# A nanobody against the loops of beta-mammal toxin Css4

A phenylalanine in a loop of Css4, a scorpion toxin that acts on sodium channels, sits among small hydrophobic side chains from a designed nanobody's CDR1 and CDR3. All structures here are computed, and every statement about binding rests on a prediction, not a measurement.

Target sequence: MNSLLMITACLALVGTVWAKEGYLVNSYTGCKFECFKLGDNDYCLRECRQQYGKGSGGYCYAFGCWCTHLYEQAVVWPLPNKTCNGK

Starting nanobody: EVQLVESGGGLVQPGGSLTLSCAASGFNLNYEVVAWYRQAPGKKRELVAGIRLFGEKKYMDSVKGRFTISRDNAKNSVYLQMNSLRAEDTAVYYCATVLTGRPRLTVVWGQGTLVTVSS

Co-folded model of the target and the binder:
């Protein structure tokens, strides 16, 4: 193992590690995706995967859809210049 | 102190009605998601109904048409009107919401109110 090519590949993978988490956000409204069934939640899983790709996870955390295994540049709640009607 | 308090539970005959109340103190419910959950003995706690930030409502299938969730902003309260009660509705009922204040999000649960539907 461990050629210079393998070291370079490992460094590139560090740049693509999918460790980011955050609330799923509607980019038009700035609102979180609300959920009621806390914990395992098929709606949140489906919506997280639709927004961020099939490698992501999702569950209902504190009544909002929380997405996991996101790439670092993924856009999550809150949006910098848009709020959900005073939220 | 931040608190949710449920009330309105009791013993009722099958086919009867009860109104549960969820009153908040120490914070404002007006713009929060609120959910009612219930837990029967020996069973997992389950969602009953929810009301969204802007008033949209959701119900579990077994209570649709019998239960109505509502919000009274002036009383800082959320209600669950339960009609056509059945023995299977026997449970401790809890309301829950999220605090969005700093430094972190926290789910707040009430202590629960017992509903018994029995002949």
């Amino acid at each position: 193992m461990n050629s210079l090519l393998m070291i370079t590949a490992c460094l590139a993978l560090v740049g693509t590690v999918w460790a980011k988490e955050g609330y799923l956000v509607n980019s038009y409204t700035g609102c979180k995706f609300e959920c009621f069934k806390l914990g395992d939640n098929d709606y949140c899983l489906r919506e997280c995967r639709q927004q961020y790709g099939k490698g992501s996870g999702g569950y209902c955390y504190a009544f909002g859809c929380w997405c996991t295994h996101l790439y670092e540049q993924a856009v999550v709640w809150p949006l910098p210049n848009k709020t959900c009607n005073g939220k | 102190e931040v608190q949710l308090v449920e009330s309105g539970g009791g013993l009722v005959q099958p086919g009867g009605s009860l109104t549960l109340s969820c009153a908040a103190s120490g914070f404002n419910l007006n713009y929060e998601v609120v959910a009612w959950y219930r837990q029967a003995p020996g069973k997992k706690r389950e969602l009953v109904a929810g009301i969204r930030l802007f008033g949209e409502k959701k119900y579990m299938d077994s209570v649709k048409g019998r239960f109505t969730i509502s919000r009274d902003n002036a009383k800082n309260s959320v209600y669950l009107q339960m009609n056509s009660l059945r023995a299977e509705d026997t449970a401790v009922y809890y309301c829950a919401t999220v605090l969005t204040g700093r430094p972190r999000l926290t789910v707040v649960w009430g202590q629960g109110t017992l509903v018994t539907v029995s002949s």

Numbering is sequential along each chain and follows no antibody scheme. That phenylalanine is target F63, and the site also includes target F36, L38, Y23, acidic E34 and basic K32. Each round makes substitutions in the template, the best design so far, and is compared with it.

## CDR2 at target E34

Round 1 makes R52Y. Binder R52 lies against target E34 and F36, forming a salt bridge with E34 and a hydrogen bond to its backbone. The variant is predicted to bind more weakly, and the template stays. No reliable pose emerges, so the loss of the charge pair is only a plausible cause.

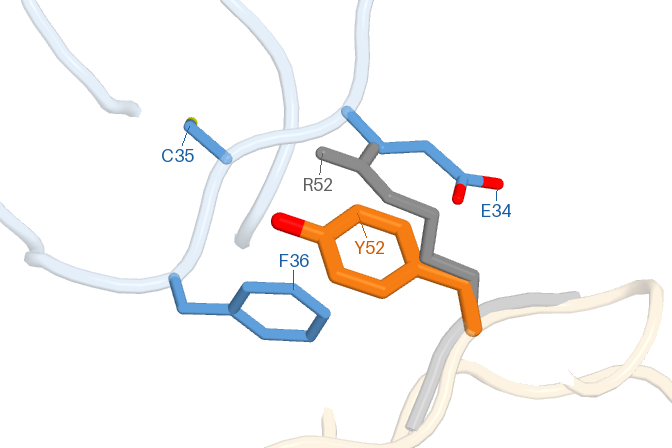
R52Y laid onto the earlier pose, with the old side chain gray, the new one orange, and target E34, C35 and F36 blue. In every panel, a dashed line is a polar contact in that particular model; the text follows the consensus of the predictions, so the two can differ.

Round 2 tries R52D, reversing the charge of the same E34 partner. Predicted binding is again weaker, so R52 remains. The variant cannot be placed with confidence, but a short acid would probably repel E34.

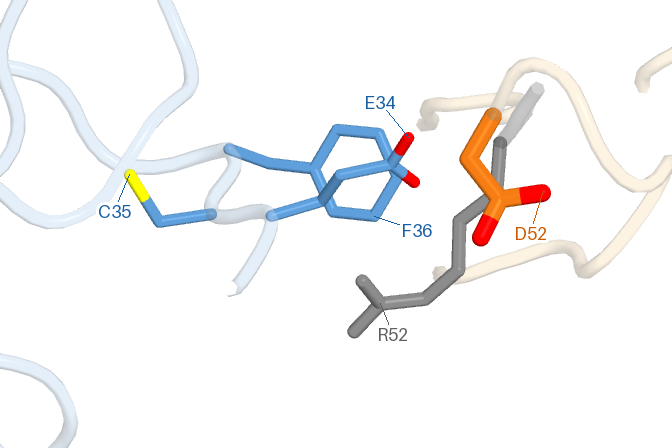
R52D laid onto the earlier pose, beside target E34, C35 and F36.

## Across the three CDRs

Round 3 combines V33I+L105D. Binder V33 in CDR1 touches target E34, F36 and F63, while L105 in CDR3 rests on target Y23. The pair is predicted to bind much more tightly and becomes the template.

I33 keeps the valine's partners. D105 still rests on Y23, and adds a hydrogen bond to it, a salt bridge with target K32 and a backbone hydrogen bond to target Y61. These polar links may explain the gain, as may a fuller fit of isoleucine, but neither substitution is tested alone.

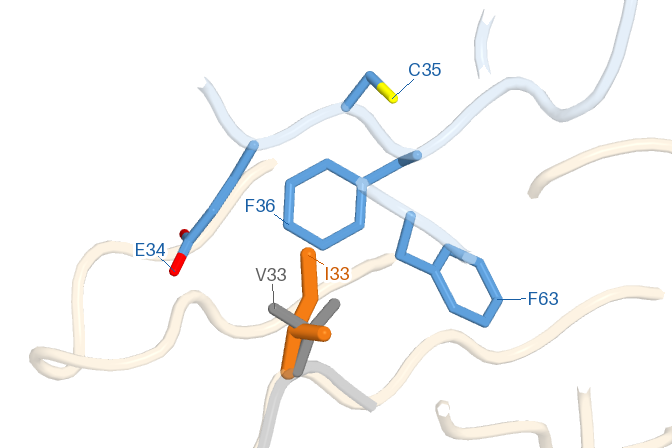
V33I with target E34, C35, F36 and F63.

Round 4 makes Y31Q+G50H. Binder Y31 in CDR1 only grazes target K87, as G50 in CDR2 does target F36. The prediction is far weaker binding, and neither substitution is kept.

Q31 has no lasting contact, while H50 meets F36 and binder V98 gains contact with target F63. However, binder I33 leaves target E34, and the hydrogen bonds from binder Y37 and R52 to the backbone of target L38 and E34, respectively, disappear. Histidine may crowd a space that glycine leaves open, though Y31Q could also contribute.

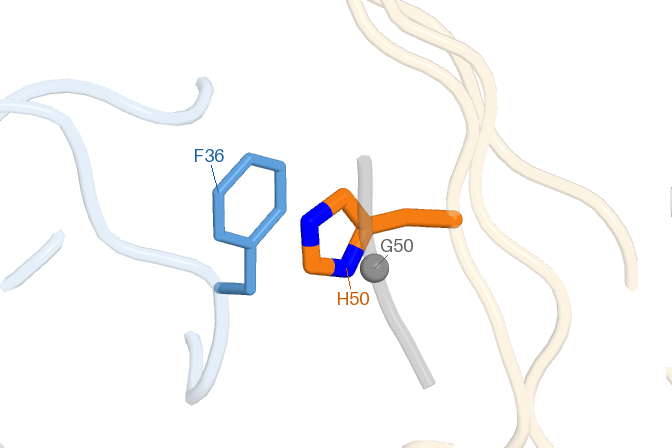
G50H beside target F36.

## Along CDR2

Round 5 puts R52V at the arginine that pairs with target E34 and touches F36. This design is predicted to bind much more weakly and is set aside. It yields no trustworthy pose; valine presumably lacks both the reach and the polarity to stand in for arginine.

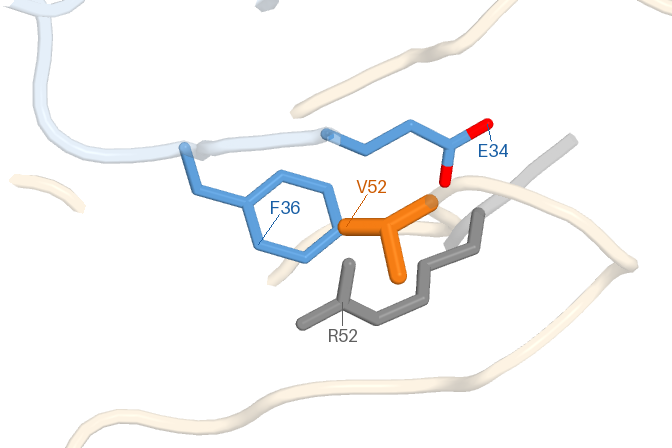
R52V laid onto the earlier pose, with target E34 and F36.

Round 6 tests F54D, replacing a binder ring that lies on target C31 and C84. Predicted binding is about the same, and the template is unchanged. D54 finds no steady partner, and binder R52 loses its hydrogen bond to the E34 backbone. The ring's contacts therefore seem to contribute little.

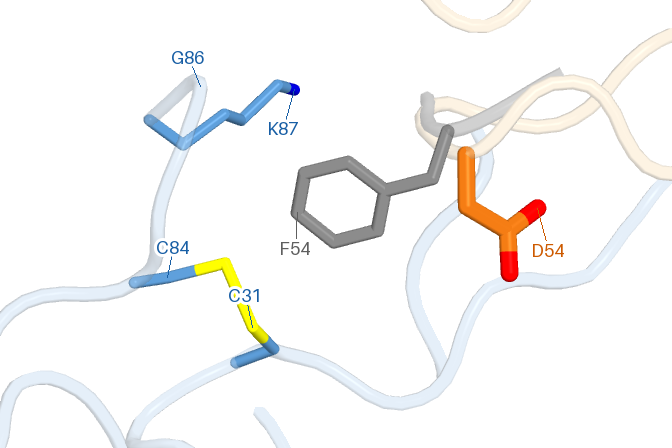
F54D with target C31, C84, G86 and K87.

Round 7 makes L53S, where binder L53 has a backbone hydrogen bond to target E34. The variant is predicted to bind more tightly and is carried forward. Serine keeps that bond and adds another to E34. Binder L47 gains contact with target K37, while R52 loses its salt bridge. A small hydroxyl probably suits the glutamate, offering a polar partner that leucine's side chain cannot.

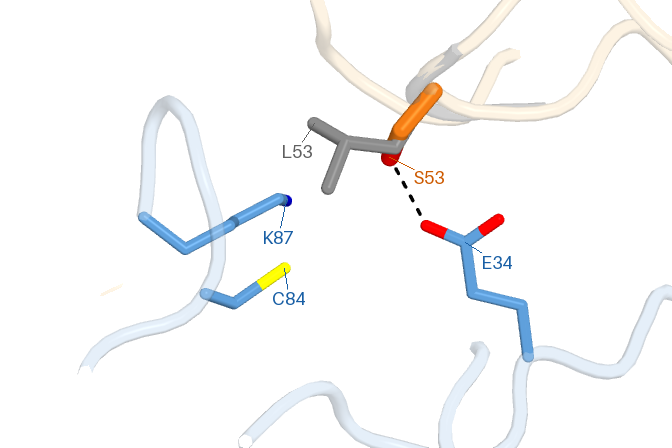
L53S with target E34, C84 and K87.

## CDR1 between the target phenylalanines

Round 8 introduces I33K at the binder isoleucine touching target E34, F36 and F63. Much weaker binding is predicted, so I33 stays. Lysine retains E34 and F63 but loses F36 and comes near the positive target K32. Binder A35 picks up F36, and L47 loses target K37. Uncompensated repulsion is a likely cost.

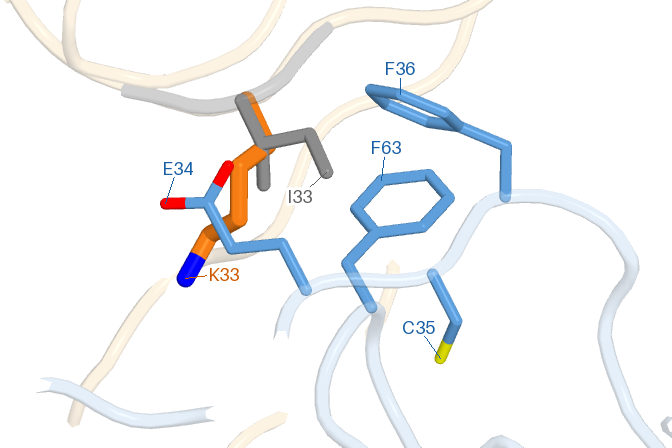
I33K with target E34, C35, F36 and F63.

Round 9 replaces the same isoleucine, with the same partners, by I33R. Binding is predicted to be essentially unchanged, and the template keeps I33. Arginine also approaches K32, touches E34 and F63, and leaves F36 to binder A35. Unlike lysine, it hydrogen bonds to the F63 backbone, which may offset the repulsion.

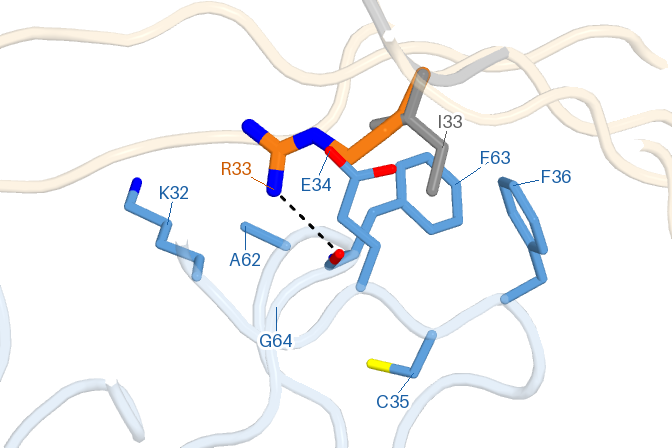
I33R with target K32, E34, F36, A62 and F63.

Round 10 tries I33E, putting an acid where isoleucine meets target E34 and the rings. The design is predicted to bind far more weakly and is dropped. Its pose is uncertain, but a carboxylate would plausibly repel E34 and be costly to bury against aromatic side chains.

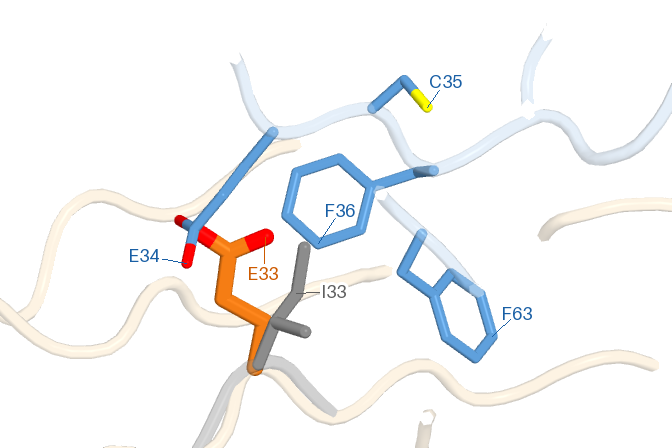
I33E laid onto the earlier pose, with target E34, C35, F36 and F63.

## CDR3 around target F63

Round 11 makes T97Y at a binder threonine that only brushes target F63. Predicted binding weakens sharply, and T97 stays. There is no dependable pose, and the original contact does not explain so large an effect.

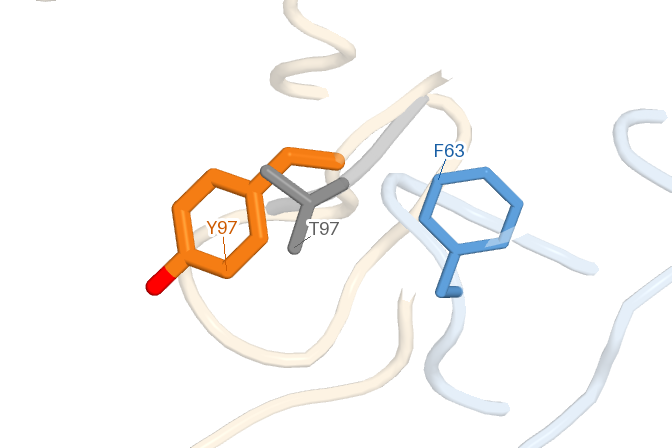
T97Y laid onto the earlier pose, near target F63.

Round 12 pairs T97M+V107F, changing that threonine and a binder valine that rests on target A62 and F63. The pair is predicted to bind much more weakly and is not kept. The nanobody adopts a different pose, with M97 lacking steady contact and F107 on target L38. Added bulk may disrupt the fit around F63, but either substitution could be responsible.

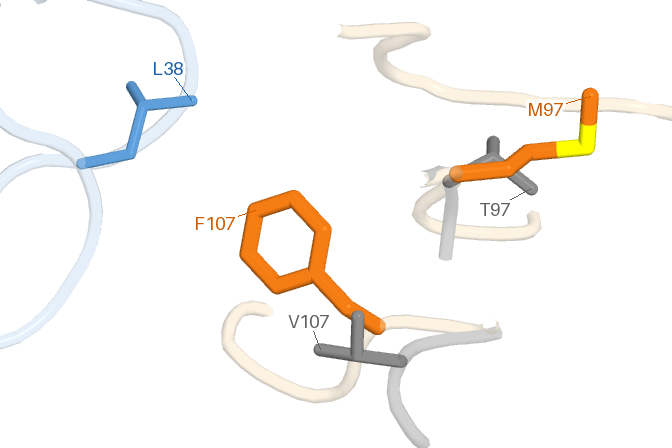
T97M+V107F near target L38, with the old binder laid onto the new pose.

## Around target E34, F36 and F63

Round 13 applies R52Y to the current template, where binder R52 touches target F36 and hydrogen bonds to the E34 backbone. This time the variant is predicted to bind more tightly, and it becomes the template.

Y52 lies against both E34 and F36, while binder F54 loses target C84. Unlike in round 1, the arginine has no salt bridge to give up. S53 may now satisfy E34, freeing position 52 for aromatic packing, although V33I+L105D also distinguishes the two backgrounds. The same substitution can have opposite effects in different templates.

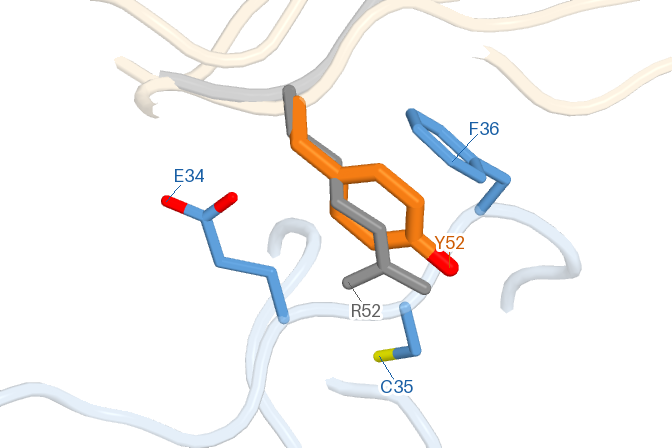
R52Y with target E34, C35 and F36.

Round 14 applies T97Y to this template, where the threonine still just grazes target F63. As before, much weaker binding is predicted, and T97 is retained. Y97 hardly reaches F63 either, and binder V107 gains target L38. These contacts do not explain the loss; threonine may instead support the shape of CDR3.

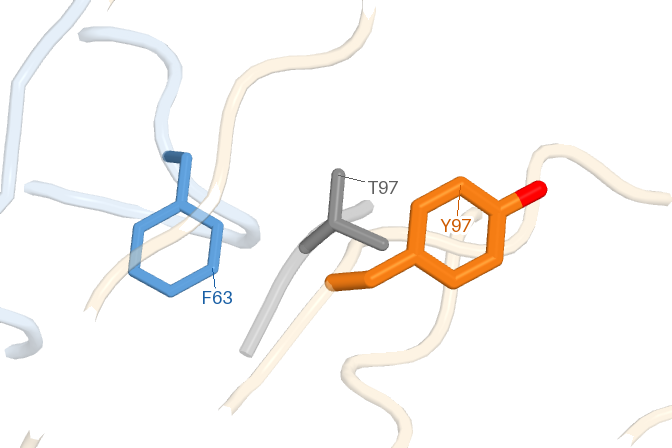
T97Y near target F63.

Round 15 makes A35Y in CDR1, where binder A35 sits against target F63. The variant is predicted to bind far more weakly and is discarded. Y35 hydrogen bonds to target E34 and touches F36 and F63, but the pose shifts and binder I33 loses those same partners. The large ring probably takes space needed for a close approach.

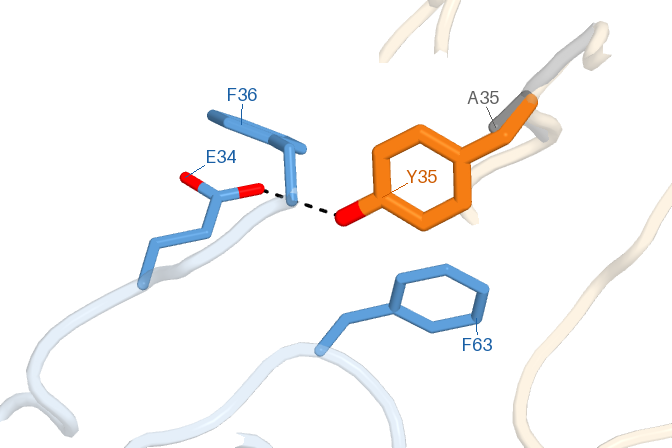
A35Y with target E34, F36 and F63, the old binder laid onto the new pose.

Round 16 combines A35Y+K58I, changing the alanine on target F63 and a CDR2 lysine that lies on target F36. Predicted binding is again far weaker, leaving the template as it is. No convincing pose is found. K58I fails to rescue the tyrosine, and its own effect is unknown.

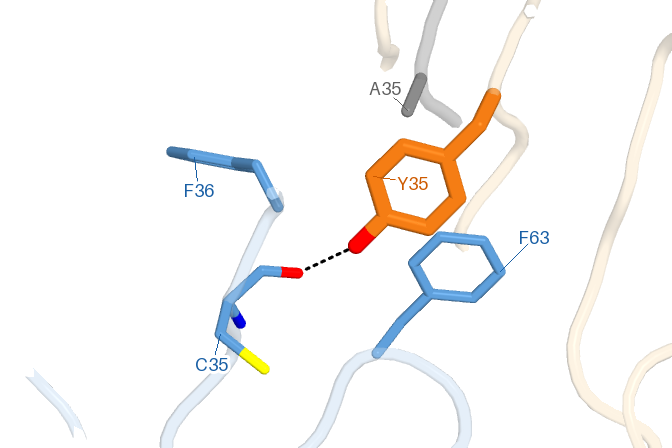
A35Y with target C35, F36 and F63.

## The whole interface

The best design comes from round 13. It carries V33I+R52Y+L53S+L105D, has a confidently modelled interface, and is predicted to bind much more tightly than the start.

Final nanobody: EVQLVESGGGLVQPGGSLTLSCAASGFNLNYEIVAWYRQAPGKKRELVAGIYSFGEKKYMDSVKGRFTISRDNAKNSVYLQMNSLRAEDTAVYYCATVLTGRPRDTVVWGQGTLVTVSS

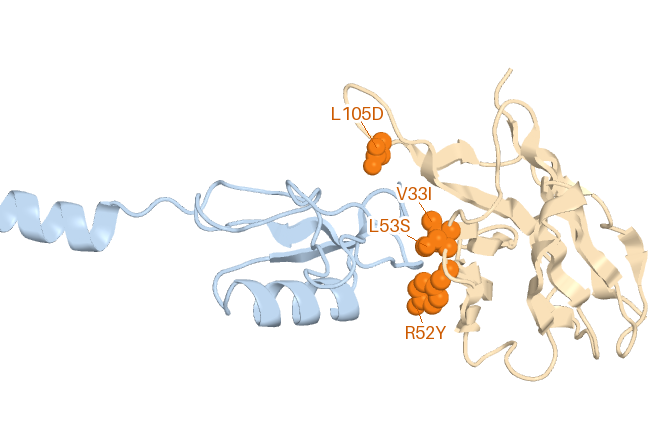
The final complex, with the target pale blue, the binder pale orange, and side chains that differ from the start as orange spheres.

The predictions favor compact hydrophobic side chains around target A62 and F63, supplied by binder I33, A35, A96, V98 and V107. Target F36 is covered by binder I33, L47, Y52 and K58. In the untested framework, Y37 hydrogen bonds to the backbone of target F36 and L38, and W109 rests on L38.

At the polar patches, they favor serine at binder 53 for target E34, with tyrosine at 52 in that setting; while 53 is leucine, arginine does best of the residues tried at 52. Aspartate at binder 105, favored together with I33, engages target Y23, K32 and Y61. Binder Y31 and E32 hold target K87 through a backbone hydrogen bond and a salt bridge, whereas the ring at 54 appears dispensable.

The predictions argue against tyrosine at binder 35 or 97, lysine or glutamate at 33, aspartate or valine at 52, and the pairs Y31Q+G50H and T97M+V107F. They suggest that Css4 wants polar partners for its charges and a snug, uncrowded fit around its phenylalanines.